# Designing a minibinder against a Pseudomonadota transcriptional repressor

A tyrosine projects from a helix of this transcriptional repressor from Pseudomonadota, with a methionine and an arginine beside it. Together with nearby strands and loops, they formed the site for a 74-residue minibinder.

Target sequence: MPHTHTNTHSLTDPLMDKVANKCAENGARLTPKRSKLLACLLKSNHALSAYEIIDLFKQQNDENISAMSAYRILEFLEEQQLVHKLQLANKYIACKHIACDHSHETSQFLICIKCSKVREVSIDKAVVEAISHNVTDAGFTLASRQLEVNCVCDKCTQL

Starting binder: QRRYRFRLRLDDAGRALFREALRLMLEAADDDDDADAAGGGEETLVKIIKYAIEYMLAKYGNDPDVTADVEIYV

All structures and binding outcomes described here were computed, not measured.

That tyrosine, target Tyr71, and its neighbor Met68 met two binder helices, while an acidic loop between those helices faced target Lys33, Arg34 and Arg72. Each mutant carried substitutions in the binder and was compared with its parent, the best design up to that point.

## Aspartate 30 to alanine, aspartate 32 to tryptophan

In the binder's loop, Asp30 formed a salt bridge with target Lys33 and a hydrogen bond to the backbone of target Ser66, while Asp32 grazed Lys33. Our model estimated that the pair greatly diminished binding. The mutant could not be placed reliably on the target. Removing two acids beside a basic surface may have been responsible, but neither substitution was tested alone.

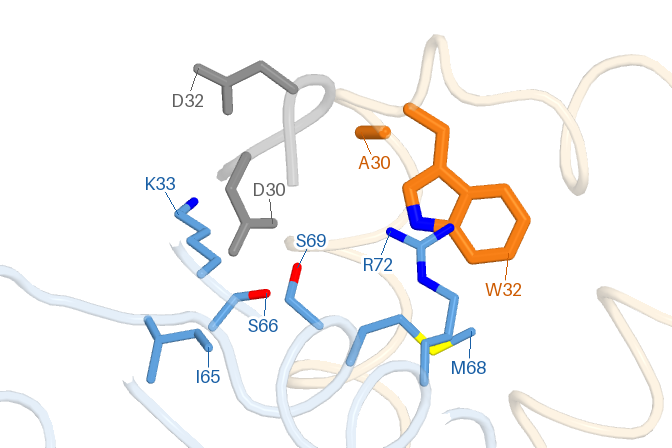
Aspartate 30 to alanine and aspartate 32 to tryptophan on the parent's pose, with old side chains gray, new ones orange, and target residues, including Lys33 and Ser66, blue. Only one of the repeated predictions is pictured each time, with dashes for its possible hydrogen bonds; the description keeps to bonds found in a majority of the models.

## Leucine 57 to asparagine

Leu57, in the binder's second helix, only brushed target Asn90. When introduced into this binder, asparagine had essentially no effect on predicted binding. It made no lasting contact, suggesting a peripheral position, and the parent stayed.

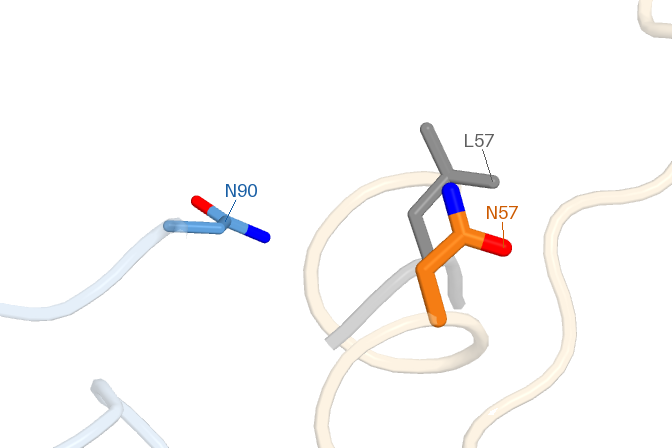
Leucine 57 to asparagine, beside target Asn90.

## Alanine 35 to proline, glutamate 54 to aspartate

Binder Ala35, in the loop, lightly touched target Arg29. Glu54, in the second helix, lay against target Tyr71, paired with Lys85 and made a backbone hydrogen bond to Asn90. The double mutant showed a gain in predicted affinity and became the parent.

Pro35 rested against target Arg29 and Thr31. Asp54 kept the glutamate's contacts and added hydrogen bonds to target Tyr71 and Asn90. The shorter acid may have fitted better, or proline may have steadied the loop, but their contributions were not separated.

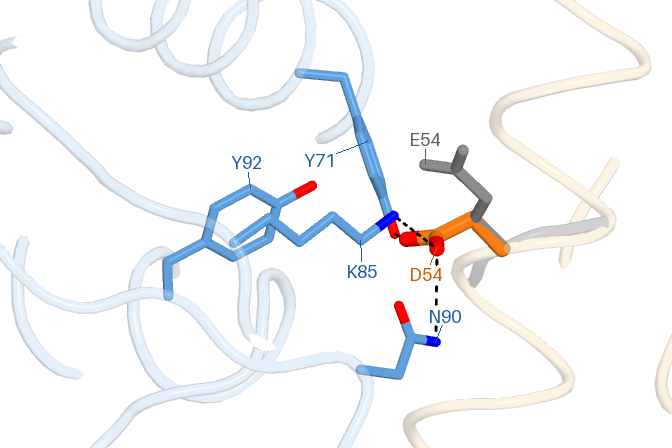
Glutamate 54 to aspartate, with target Tyr71, Lys85, Asn90 and Tyr92.

## Alanine 38 to proline, glycine 39 to glutamate, glycine 41 to proline

These binder positions, where the loop entered the second helix, had no stable target contacts. With all three substituted, modelled binding improved, and the set was carried forward.

Glu39 formed a salt bridge with target Arg72, and binder Tyr51 gained packing against target Glu75. Binder Asp34 lost its bridge to target Arg34, and Pro35 its contact with target Thr31. Neither new proline engaged the target, so the gain could have reflected a stiffer backbone, the new charge pair, or both.

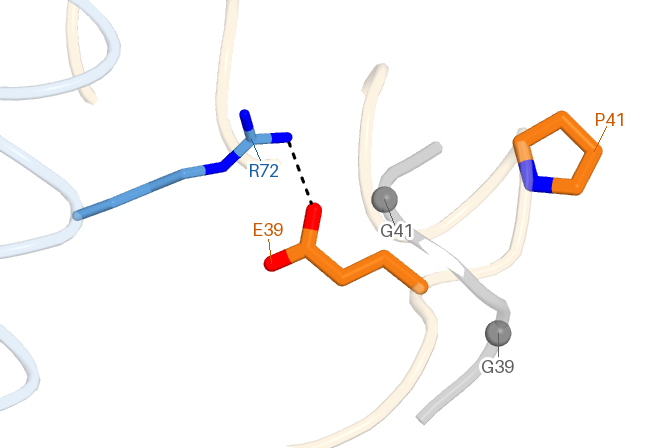
Glycine 39 to glutamate and glycine 41 to proline near target Arg72, with the old binder laid onto the new pose.

## Leucine 17 to lysine

Leu17, in the binder's first helix, had no consistent partner on the target. Our model estimated that lysine boosted binding, and this mutant became the parent. Lys17 had no partner either, although binder Asp34 regained its bridge to target Arg34 and binder Asp32 lost one to target Lys33. The contacts did not readily explain the gain.

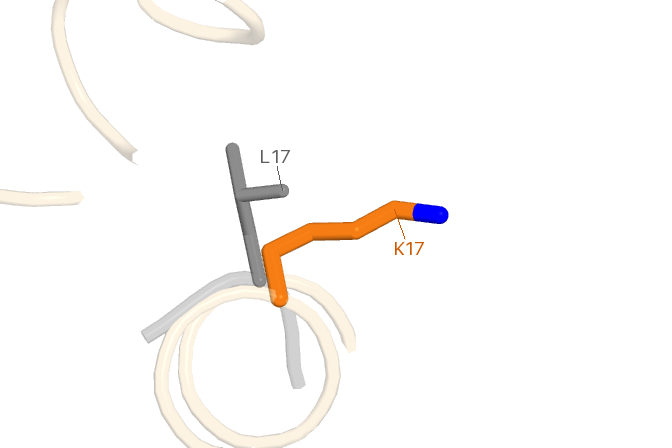
Leucine 17 to lysine, with no target residue close enough to draw.

## Alanine 28 to glycine

Ala28, near the end of the binder's first helix, grazed target Ser66. Introducing glycine improved predicted binding, and the substitution was kept.

Binder Gly28, Ala29 and Asp31 all gained backbone hydrogen bonds to target Arg72, and Asp31 also bonded to target Ser69. Glycine permits backbone angles that alanine disfavors, which probably let the helix end settle around the arginine.

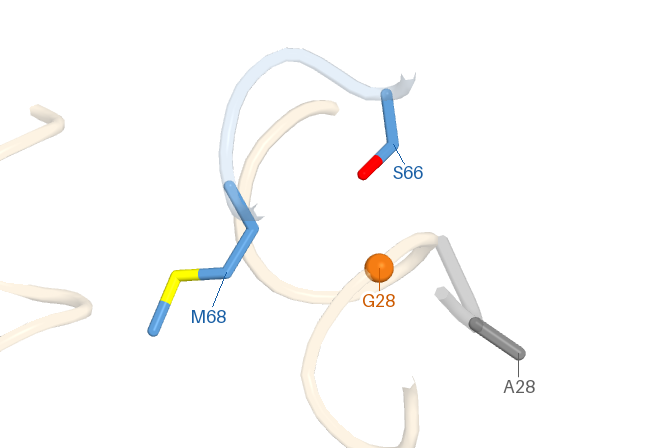
Alanine 28 to glycine, with target Ser66 and Met68.

## Methionine 25 to tryptophan

Met25, in the binder's first helix, nestled against target Ala67, Met68 and Tyr71. The tryptophan mutant showed a large loss in predicted affinity and was set aside. No reliable bound arrangement emerged. The rigid indole was probably too bulky for a space that suited flexible methionine.

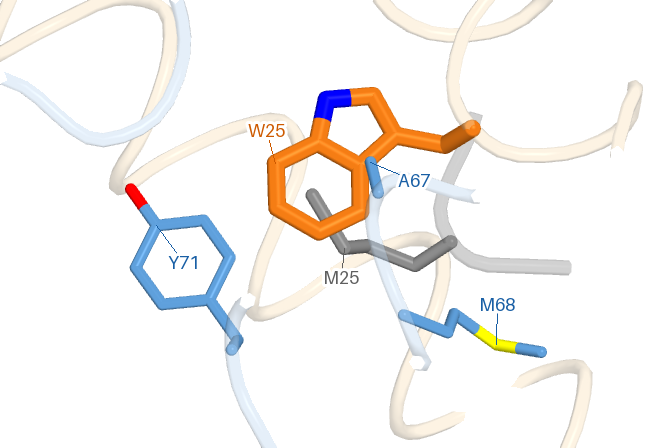
Methionine 25 to tryptophan, with target Ala67, Met68 and Tyr71.

## Lysine 50 to arginine

Lys50, in the binder's second helix, formed a salt bridge with target Glu75. With arginine there, computed binding was essentially unaffected, and lysine stayed. Arg50 made the same bridge, so either positive group apparently served.

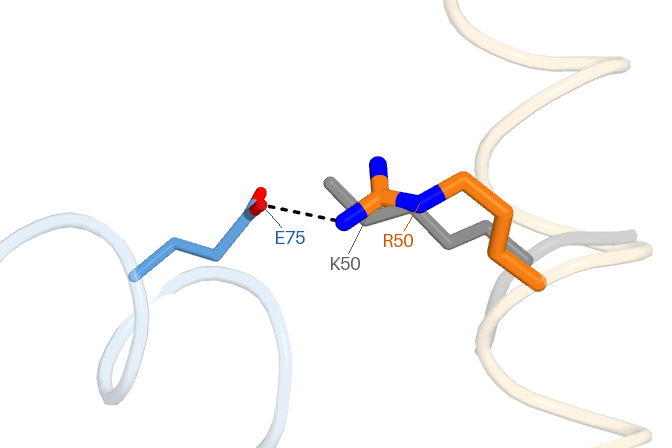
Lysine 50 to arginine, beside target Glu75.

## Aspartate 36 to asparagine

Asp36, in the binder's loop, paired with target Arg29. Our model estimated that its neutral counterpart did not appreciably change binding, and the parent remained. The bridge disappeared, as did binder Pro35's packing against Arg29 and binder Asp33's backbone bond to target Arg34. These contacts seemingly contributed little net stability.

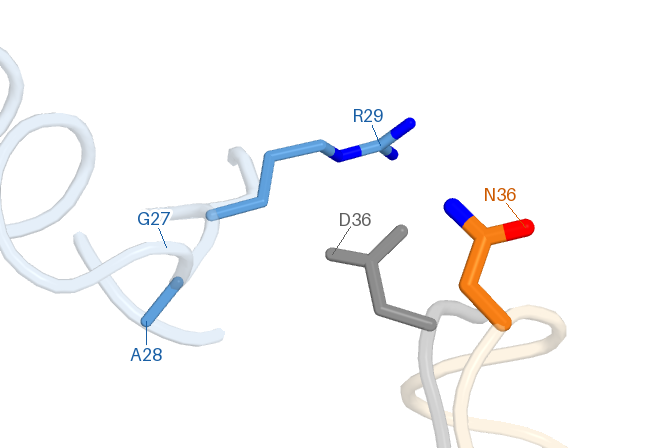
Aspartate 36 to asparagine, with target Gly27, Ala28 and Arg29.

## Proline 35 to aspartate, glutamate 39 to glycine

In the parent's loop, Pro35 lay against target Arg29 and Thr31, while Glu39 packed and paired with target Arg72. Introduced together, the substitutions impaired predicted binding and were dropped.

Asp35 took over the contacts with Arg72, and Gly39 held none. Binder Asp34 and Asp36 found new interactions, but Gly28 lost its bond to target Arg72, and Asp33 its bonds to target Arg34 and Ser69. A replacement salt bridge apparently could not compensate for a rearranged, perhaps looser, loop.

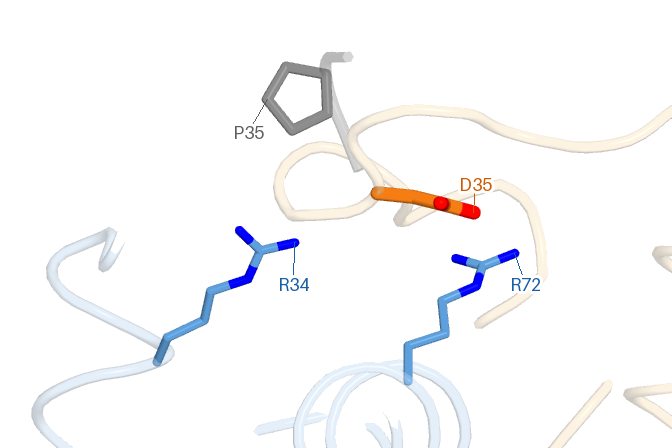
Proline 35 to aspartate near target Arg34 and Arg72, with the old binder laid onto the new pose.

## Aspartate 33 to lysine, lysine 50 to isoleucine

Binder Asp33 paired with target Arg72 and hydrogen-bonded to Arg34 and Ser69, while binder Lys50 paired with target Glu75. The mutant showed no real change in predicted affinity and was not adopted.

The new lysine lay against Arg72 despite their like charges, and Ile50 made no stable contact. Binder Gly28 and Ala29 lost their bonds to Arg72, but Ala29 bonded to target Ser66 and Ser69, and binder Asp30 met target Met68. These new contacts may have offset the losses.

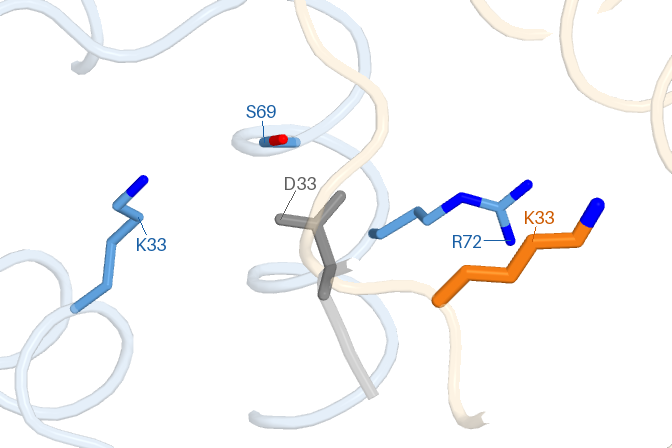
Aspartate 33 to lysine, with target Lys33, Ser69 and Arg72.

## Tyrosine 55 to phenylalanine

Tyr55, in the binder's second helix, pressed against target Tyr51 and Tyr71, with a backbone hydrogen bond to the latter. Without the hydroxyl, modelled binding was practically unaffected, and tyrosine stayed. Phe55 preserved all these contacts, suggesting that the ring was sufficient.

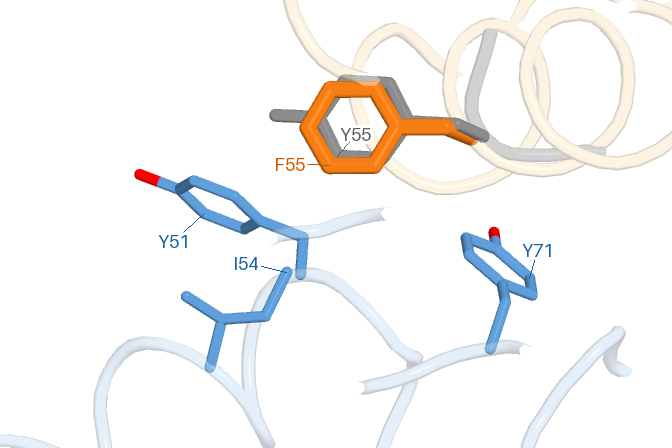
Tyrosine 55 to phenylalanine, with target Tyr51, Ile54 and Tyr71.

## Alanine 29 to leucine

Ala29, closing the binder's first helix, made a backbone hydrogen bond to target Arg72. Our model estimated that leucine left binding about the same, so alanine remained. The bond persisted, presumably because it did not require a particular side chain.

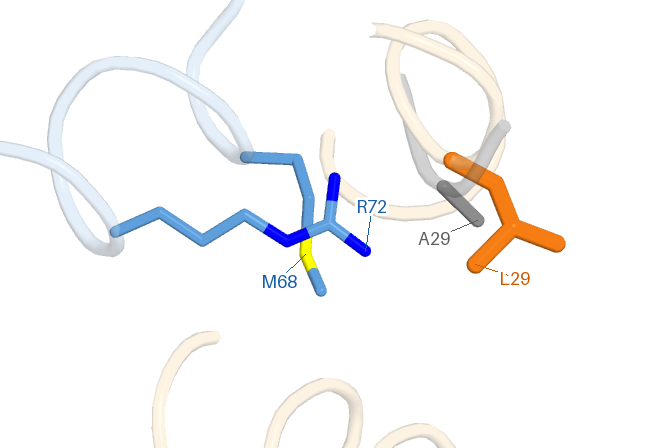
Alanine 29 to leucine, with target Met68 and Arg72.

## Arginine 15 to lysine

Arg15, in the binder's first helix, made no lasting target contact. Introducing lysine had no appreciable effect on predicted binding, and the parent stayed. Lys15 likewise found no partner, consistent with a conservative change outside the interface.

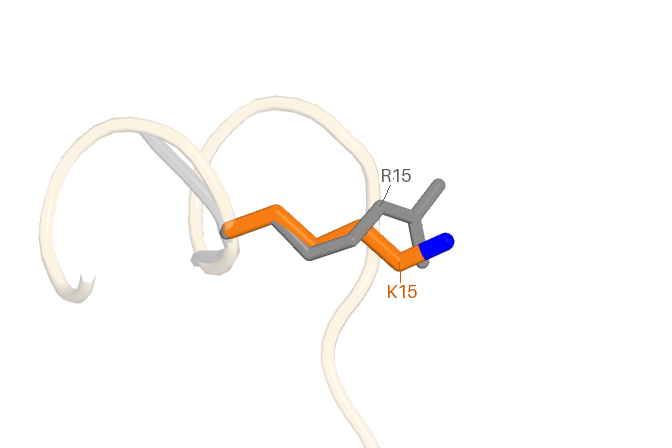
Arginine 15 to lysine, with no target residue near enough to show.

## Proline 35 to valine, glutamate 39 to threonine, alanine 58 to isoleucine

Binder Pro35 touched target Arg29 and Thr31, Glu39 held target Arg72, and Ala58, in the second helix, met target Tyr51. The triple mutant showed a large loss in predicted affinity and was discarded.

Val35 moved against Arg72, Thr39 lost hold of the target, and Ile58 touched target Tyr51 and Asn90. Binder Asp34 replaced Asp33 at target Arg34 and Ser69. Losing Pro35 and Glu39 together may again have disturbed the loop, although the added bulk of Ile58 could also have contributed.

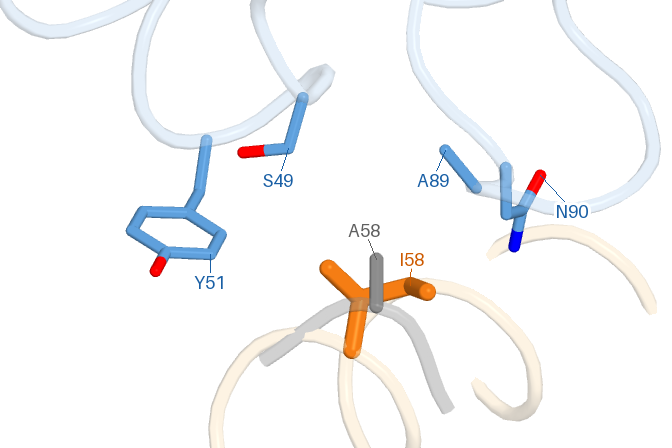
Alanine 58 to isoleucine, with target Ser49, Tyr51, Ala89 and Asn90.

## Lysine 47 to threonine

Lys47, in the binder's second helix, formed a salt bridge with target Glu75. With threonine there, computed binding suffered, and lysine was retained.

Thr47 leaned on target Met68 instead, and the binder shifted. Its Gly28 and Ala29 lost their bonds to target Arg72, while its Asp36 gained contacts with target Arg34, Arg72 and Ile73. The long, charged lysine had probably helped hold the binder in register.

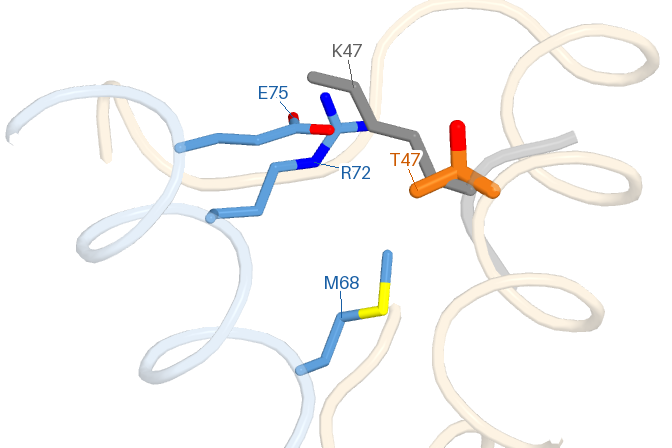
Lysine 47 to threonine, with target Met68, Arg72 and Glu75.

## The final design and what the target wants

The best design was the parent established by alanine 28 to glycine, which also carried Lys17, Pro35, Pro38, Glu39, Pro41 and Asp54. It was predicted to bind far better than the starting binder, with a confidently modelled interface.

Final binder: QRRYRFRLRLDDAGRAKFREALRLMLEGADDDDDPDAPEGPEETLVKIIKYAIDYMLAKYGNDPDVTADVEIYV

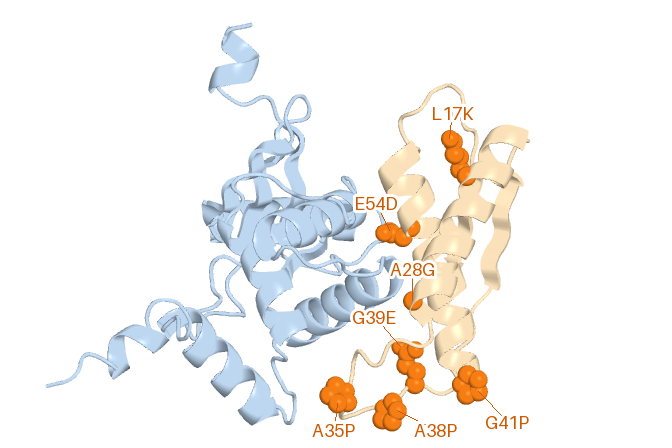
The final complex, with the target pale blue, the binder pale orange, and side chains that differ from the start as orange spheres.

The predictions favored a nonpolar center, with binder Met25, Ile48 and Tyr51 covering the patch around target Met68 and Tyr71, and an aromatic ring at binder position 55 against target Tyr51 and Tyr71. Ile48 and binder Tyr51 were never varied, so their importance was inferred from contacts alone. Around this center, the favored designs had a long positive side chain at binder position 47 for target Glu75 and a short acid at 54 for target Tyr71, Lys85 and Asn90.

At target Arg72, the predictions favored backbone hydrogen bonds from a helix end containing Gly28. They also favored a loop bearing Pro35 and Glu39, though neither was tested alone, and Lys17, for unclear reasons. Binder positions 15, 29, 33, 36, 50 and 57 tolerated the substitutions tried. The changes predicted to be worth avoiding were a bulky ring at 25, a short neutral residue at 47, joint replacement of Pro35 and Glu39, and nonpolar replacement of both Asp30 and Asp32.